The target is chorismate mutase from Actinomycetes.

Target sequence: MNATVDGDRPQAEQTSPEQAAATIDDFRGEIDHLDAEILRLIKRRAEISRQIGQARMAAGGPRIVYNREMDVLARYRELGPEGRELAMILLRLGRGRLGH

Starting binder sequence: SAANRRLVASLRRDLRTMRRIVRRLERAESEDERDELEDEFQDVILYFWWTYLDVDPSDKPYFRRQGRRLVRLFDRAVA

This is the structural model for those sequences.
């Protein structure tokens, strides 16, 4: 190898500070969009879950539908340990913990 | 295995906790106490199922049956 020692580093030209900054800005824009979508979806999920719970209770049904909750937990296993915590948070939000 | 034994111990502990919560719900007189116990049960049953997903298949039938039984007891206690 003994490629050129000092003057030219092809890697540096491919990852110039200006190119890296532009790439980061593009990804941050996409992340900002994704975060907005995730938040919106979480709120909608929580609202629907509360409505389902209210309807179930009004019909005299059980407070807990364990088959449904277990199915949700299993779905989030794909994300590993963090998925476990995320699923717990989503299920709690759907319960309307502070006000039902 | 040592890992599975820890999961089984956790499941047994959760069952004991849930049984205790149901007994307290049956005796609870205030709405605030009932709300707290209901929230606690709902958290514990989720932790229980989460652990259940990872326990050895040979242990699953027993714990599935026990967990489902406790959910039924809870539903009766809060009805």
């Amino acid at each position: 190898m003994n490629a050129t020692v000092d003057g030219d580093r092809p890697q540096a030209e491919q990852t110039s500070p200006e190119q890296a900054a532009a790439t980061i800005d593009d990804f941050r824009g996409e992340i900002d969009h994704l975060d907005a979508e995730i938040l919106r979806l979480i709120k909608r999920r929580a609202e629907i879950s509360r409505q389902i719970g209210q309807a179930r209770m009004a019909a005299g049904g059980p407070r807990i539908v364990y088959n449904r909750e277990m199915d949700v937990l299993a779905r989030y296993r794909e994300l590993g340990p963090e998925g476990r915590e995320l699923a717990m948070i989503l299920l709690r939000l759907g319960r309307g913990r502070l006000g039902h | 295995s040592a890992a599975n034994r820890r999961l089984v111990a956790s499941l047994r502990r959760d069952l004991r906790t849930m049984r205790r919560i149901v007994r307290r719900l049956e005796r609870a007189e205030s709405e605030d106490e009932r709300d707290e116990l209901e929230d606690e049960f709902q958290d514990v049953i989720l932790y229980f199922w989460w652990t259940y997903l990872d326990v050895d298949p040979s242990d699953k039938p027993y714990f599935r049956r026990q967990g489902r039984r406790l959910v039924r007891l809870f539903d009766r206690a809060v009805a």

Every structure and effect described here is a computed prediction, not a measurement.

Problem: Each round is compared with the reference, the best design so far, initially the starting binder. Its L46 (helix 2) rests against target E69, M88 and L91, and its R68 (helix 3) against target Y66. Is L46D + R68K predicted to improve, impair or maintain binding?

Solution: It is predicted to maintain binding. D46 keeps L91 and forms a salt bridge with target R95, perhaps offsetting repulsion from E69. K68 still touches Y66.

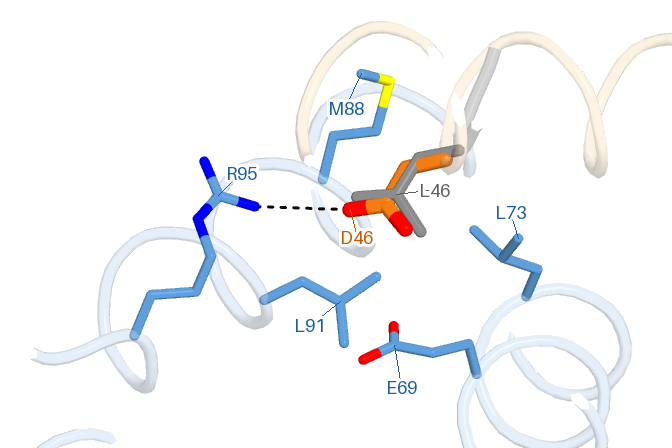
L46D, with the old side chain gray, the new one orange, and target E69, M88, L91 and R95 blue. Here and below, any dashes link polar atoms that lie close in one sampled model; only those that persist from model to model count as bonds in the text.

Problem: Binder Q42 (helix 2) touches target I64 and R95. Binder D75 (helix 3) touches target P62 and hydrogen-bonds to the R63 backbone. What is the expected effect of Q42Y + D75N?

Solution: It is expected to enhance binding, and becomes the reference. Y42 hydrogen-bonds to target E69 and lies against L91, R92 and R95, while N75 adds a bond to the I64 backbone. Either substitution could be responsible.

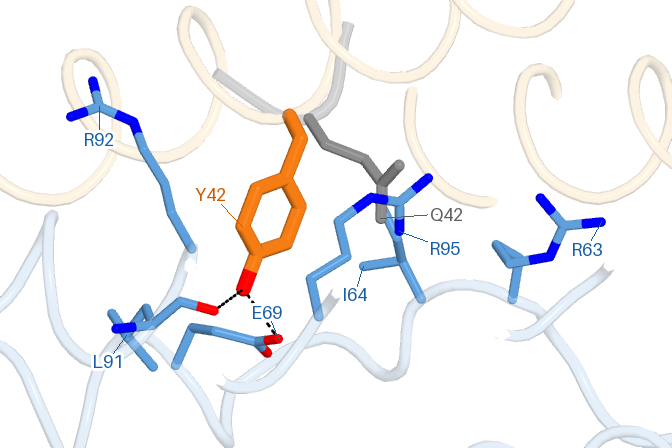
Q42Y among target I64, E69, L91, R92 and R95.

Problem: Binder E31 (helix 2) has no lasting target contact, while Y42 meets target E69, L91, R92 and R95. How does predicted binding shift, if at all, with E31S + Y42E?

Solution: No real shift is predicted. S31 stays uninvolved. E42 touches target I64 and forms salt bridges with R63 and R95, which may compensate for the lost ring.

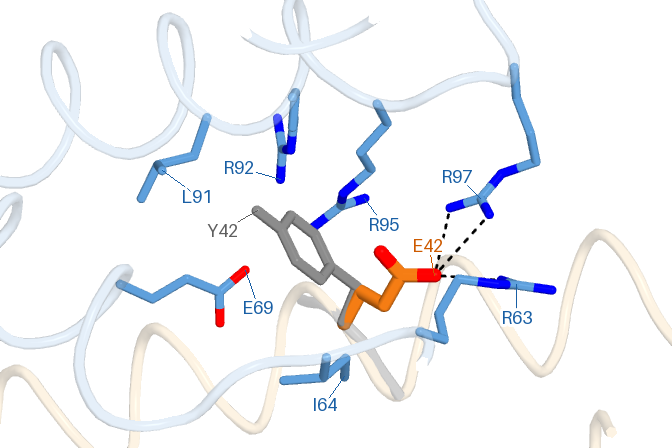
Y42E among target R63, I64, E69 and R95.

Problem: Binder R68 leans on target Y66. Is R68K alone expected to improve, impair or maintain binding?

Solution: It is expected to maintain binding. Lysine, also long and positive, preserves the contact. This suggests that L46D is roughly neutral too.

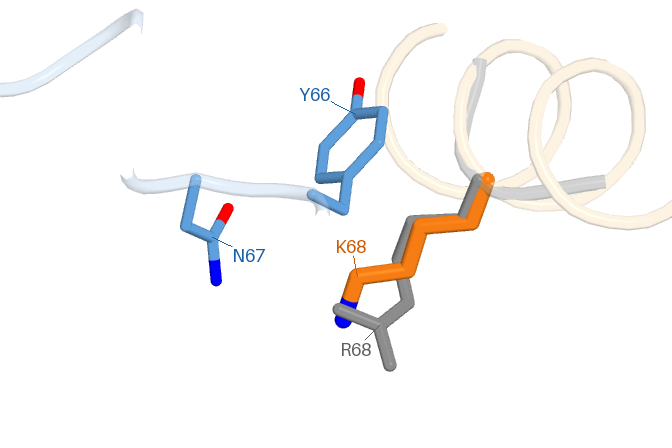
R68K beside target Y66 and N67.

Problem: Binder N75 touches target P62 and hydrogen-bonds to the backbone of R63 and I64. What effect should N75Y have?

Solution: It is expected to diminish binding. Y75 keeps P62 but loses both bonds, and the salt bridge from binder E38 to target R63 also disappears. A bulky ring probably cannot meet this loop's backbone as a small amide does.

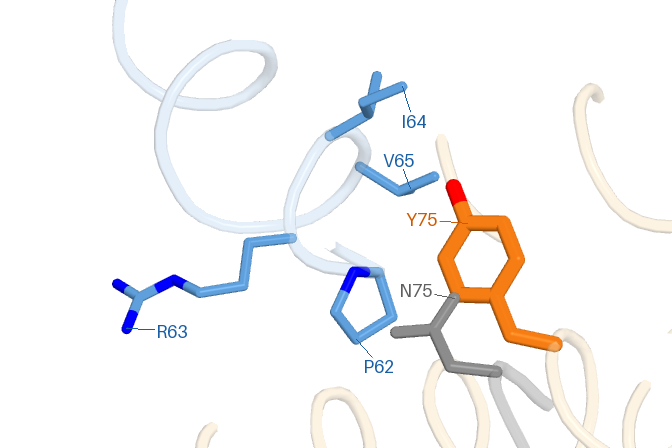
N75Y beside target P62, R63 and I64.

Problem: Binder L46 sits against target E69, M88 and L91. Which way, if any, does L46H move predicted binding?

Solution: Predicted binding shifts sharply upward, making this the reference. H46 hydrogen-bonds to E69 while nestling against target L73, M88 and L91. Histidine seems to suit this mixed site by offering both a polar nitrogen and a flat packing surface.

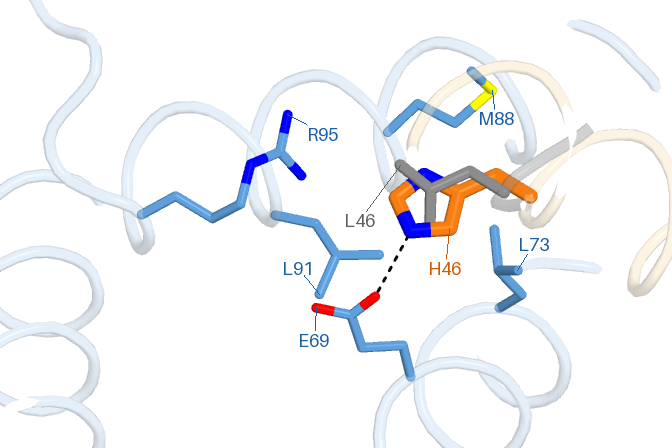
L46H among target E69, L73, M88 and L91.

Problem: Binder W49 (helix 2) hydrogen-bonds to target Y66 and covers Y66, E69, M70 and L73. Is W49Y predicted to improve, impair or maintain binding?

Solution: It is predicted to maintain binding. Y49 retains only M70 and L73, but binder I45 reaches target M70 and binder R68 bonds to target N67, possibly making up the difference.

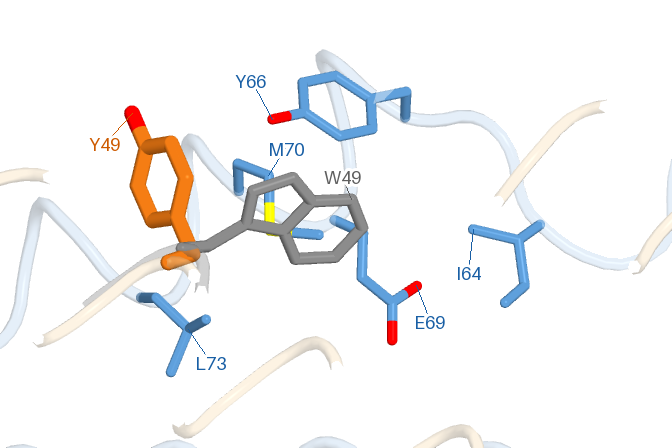
W49Y near target Y66, E69, M70 and L73.

Problem: In the current reference, binder Y42 lies against target I64 and R95. What is the expected effect of Y42F?

Solution: Essentially none is expected. F42 keeps both contacts and adds target R63, so the hydroxyl appears dispensable.

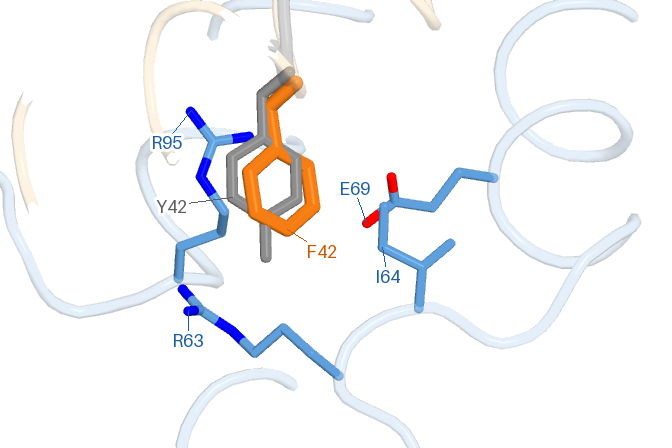
Y42F beside target R63, I64 and R95.

Problem: Starting again from binder Y42 against target I64 and R95, how does modelled binding shift, if at all, with Y42W?

Solution: Predicted binding shifts sharply downward. W42 leaves I64 and lies on target M88, L91, R92 and R95, while binder D43 loses M88. The larger ring may not fit where tyrosine and phenylalanine sit.

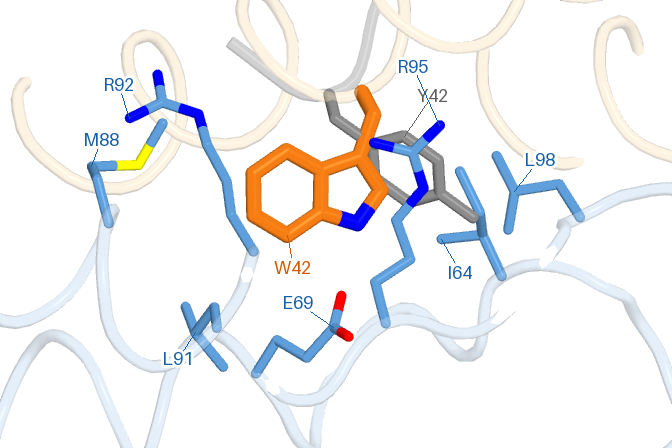
Y42W among target I64, M88, L91, R92 and R95.

Problem: Binder W49 spans target Y66, E69, M70 and L73, with a hydrogen bond to Y66. Is W49I expected to improve, impair or maintain binding?

Solution: It is predicted to improve binding, and is carried forward. I49 touches all four without the hydrogen bond. Binder I45 now reaches Y66, and binder R68 bonds to target N67. A compact hydrophobic residue may let its neighbours settle closer.

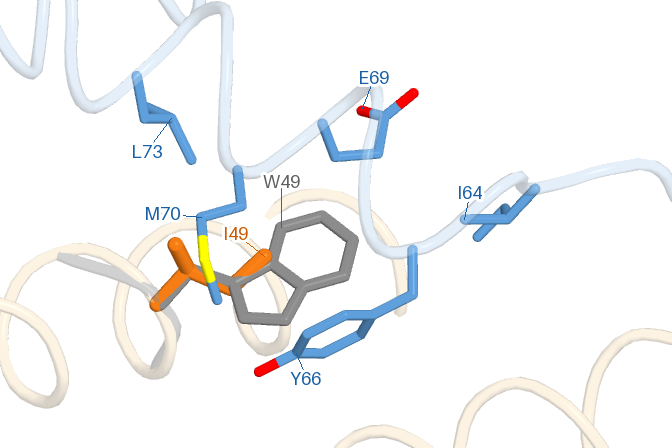
W49I near target Y66, E69, M70 and L73.

Problem: Binder D35 (helix 2) makes no consistent contact with the target. What effect should D35Q have?

Solution: It is expected to have no real effect. Q35 only grazes target H100, probably too lightly to matter.

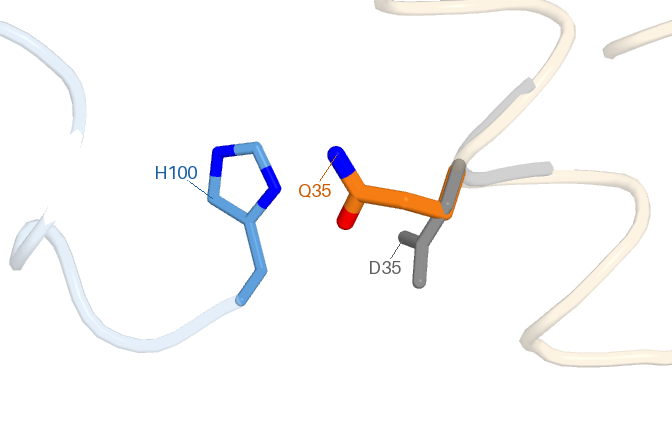
D35Q near target H100.

Problem: Binder Y47 (helix 2) rests on target R84 and M88. Which way, if any, does Y47E move computed binding?

Solution: Predicted binding shifts downward. E47 forms a salt bridge with R84 but gives up M88. The ring's packing seems more valuable than the charge pair.

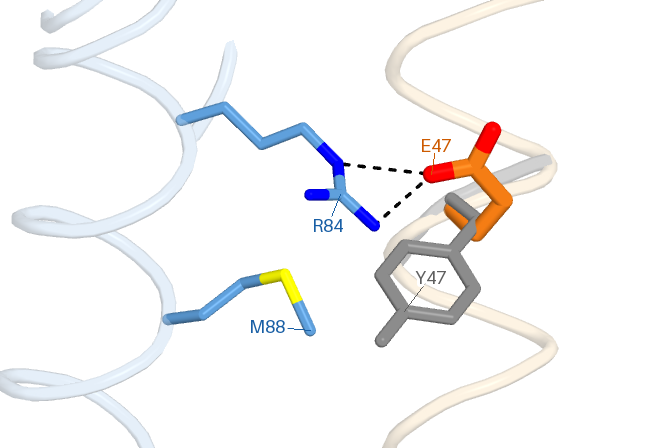
Y47E beside target R84 and M88.

Problem: Binder D35 lacks a steady partner, while I49 touches target Y66, E69, M70 and L73. Is D35Y + I49V predicted to improve, impair or maintain binding?

Solution: It is predicted to maintain binding. Y35 reaches target R97 and H100, and the shorter V49 loses E69. The effects may cancel, or both may be small.

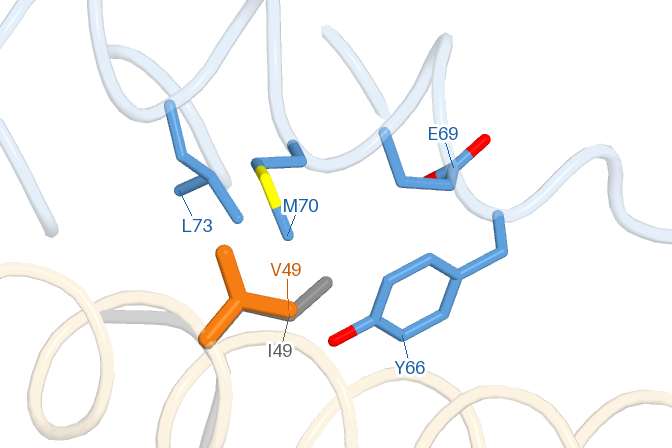
I49V near target Y66, E69, M70 and L73.

Problem: Binder D39 (helix 2) brushes target L98. Binder R68 touches target Y66 and hydrogen-bonds to N67. What is the expected effect of D39F + R68Y?

Solution: It is expected to diminish binding. F39 meets target R95 and G99, and Y68 keeps both of arginine's partners. These contacts do not explain the decline, and neither substitution can be singled out.

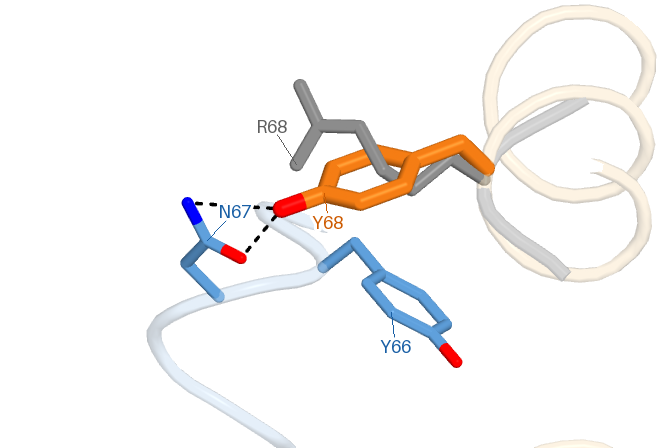
R68Y beside target Y66 and N67.

Problem: Binder H46 hydrogen-bonds to target E69 and touches L73, M88 and L91. How does modelled binding shift, if at all, with H46L?

Solution: Predicted binding falls steeply. Leucine keeps the three hydrophobic partners but cannot bond to E69, pointing to that bond as histidine's advantage. A new bond from binder Y42 to E69 apparently does not replace it.

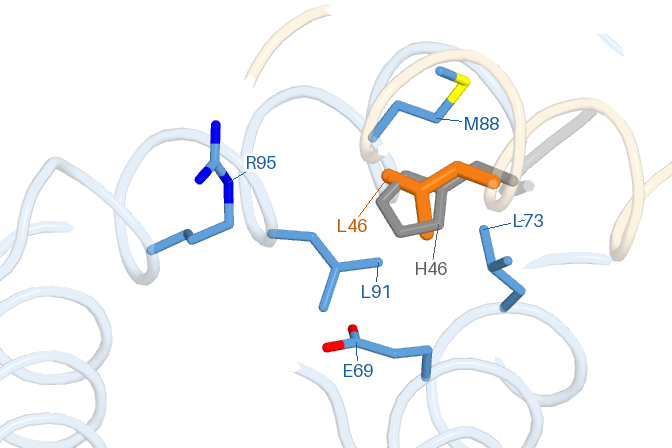
H46L among target E69, L73, M88 and L91.

Problem: With binder H46 again bonded to target E69 and set against L73, M88 and L91, is H46M expected to improve, impair or maintain binding?

Solution: It is expected to impair binding severely. M46 touches all four but lacks the hydrogen bond, suggesting that filling this site is not enough.

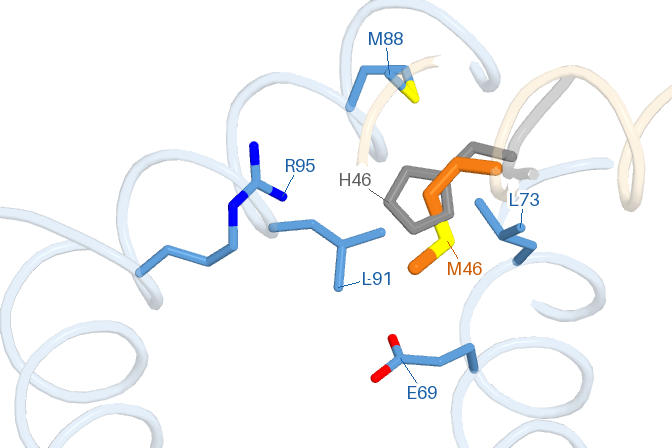
H46M among target E69, L73, M88 and L91.

Problem: Binder L53 (helix 2) contacts target M70, A74 and R77. What effect should L53V have?

Solution: Little or none is expected. V53 keeps only R77, but the backbone of binder W50 gains a hydrogen bond to that arginine, perhaps balancing the lost packing.

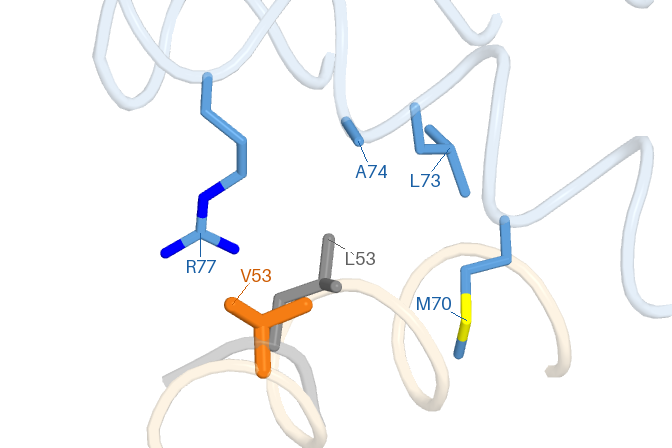
L53V near target M70, A74 and R77.

Problem: From the same binder L53, against target M70, A74 and R77, which way, if any, does L53Y move computed binding?

Solution: Predicted binding stays about level. Y53 keeps A74 and R77 and hydrogen-bonds to the M70 backbone, while binder R68 loses its bond to target N67. This position seems to accept a range of sizes.

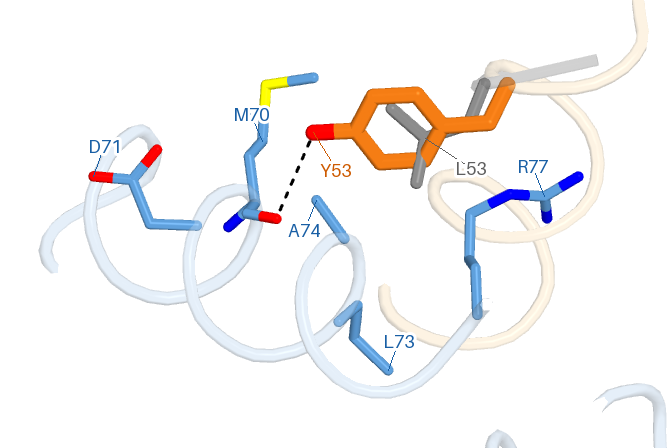
L53Y near target M70, A74 and R77.

The best design overall carries Q42Y + L46H + W49I + D75N and is predicted to bind far better than the start, with a confidently modelled interface.

Final binder sequence: SAANRRLVASLRRDLRTMRRIVRRLERAESEDERDELEDEFYDVIHYFIWTYLDVDPSDKPYFRRQGRRLVRLFNRAVA

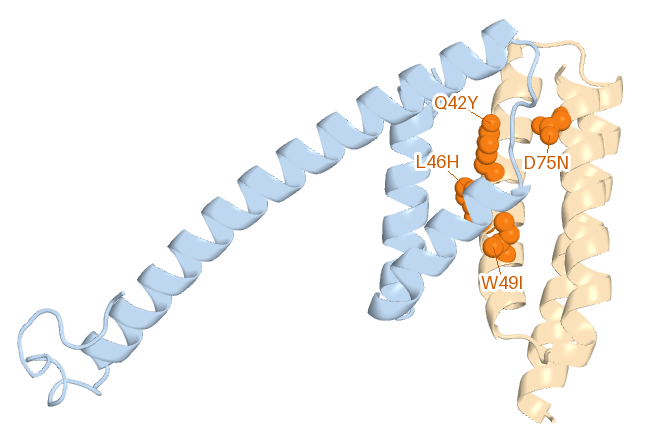
The final complex, with the target pale blue, the binder pale orange and the side chains that differ from the start as orange spheres.

The predictions favor a binder whose helix 2 covers the target's hydrophobic surface while satisfying the charged residues within it. The clearest preference is histidine at binder position 46, bonded to target E69 amid L73, M88 and L91. Position 49 does best with a compact hydrophobe such as isoleucine, and position 47 prefers tyrosine on target M88. Position 42 accepts tyrosine or phenylalanine, and glutamate in an earlier reference. On helix 3, a small polar residue such as N75 suits the backbone of target R63 and I64. Binder E38, D43 and D54 pair with target R63, R92 and R77 respectively, and binder W50 packs broadly, though no round tests these four.

The predictions disfavor leucine or methionine at binder position 46, tryptophan at 42, glutamate at 47, tyrosine at 75, and the pair D39F + R68Y. Positions 35 and 53 tolerate the substitutions tried, but new contacts there bring no predicted gain.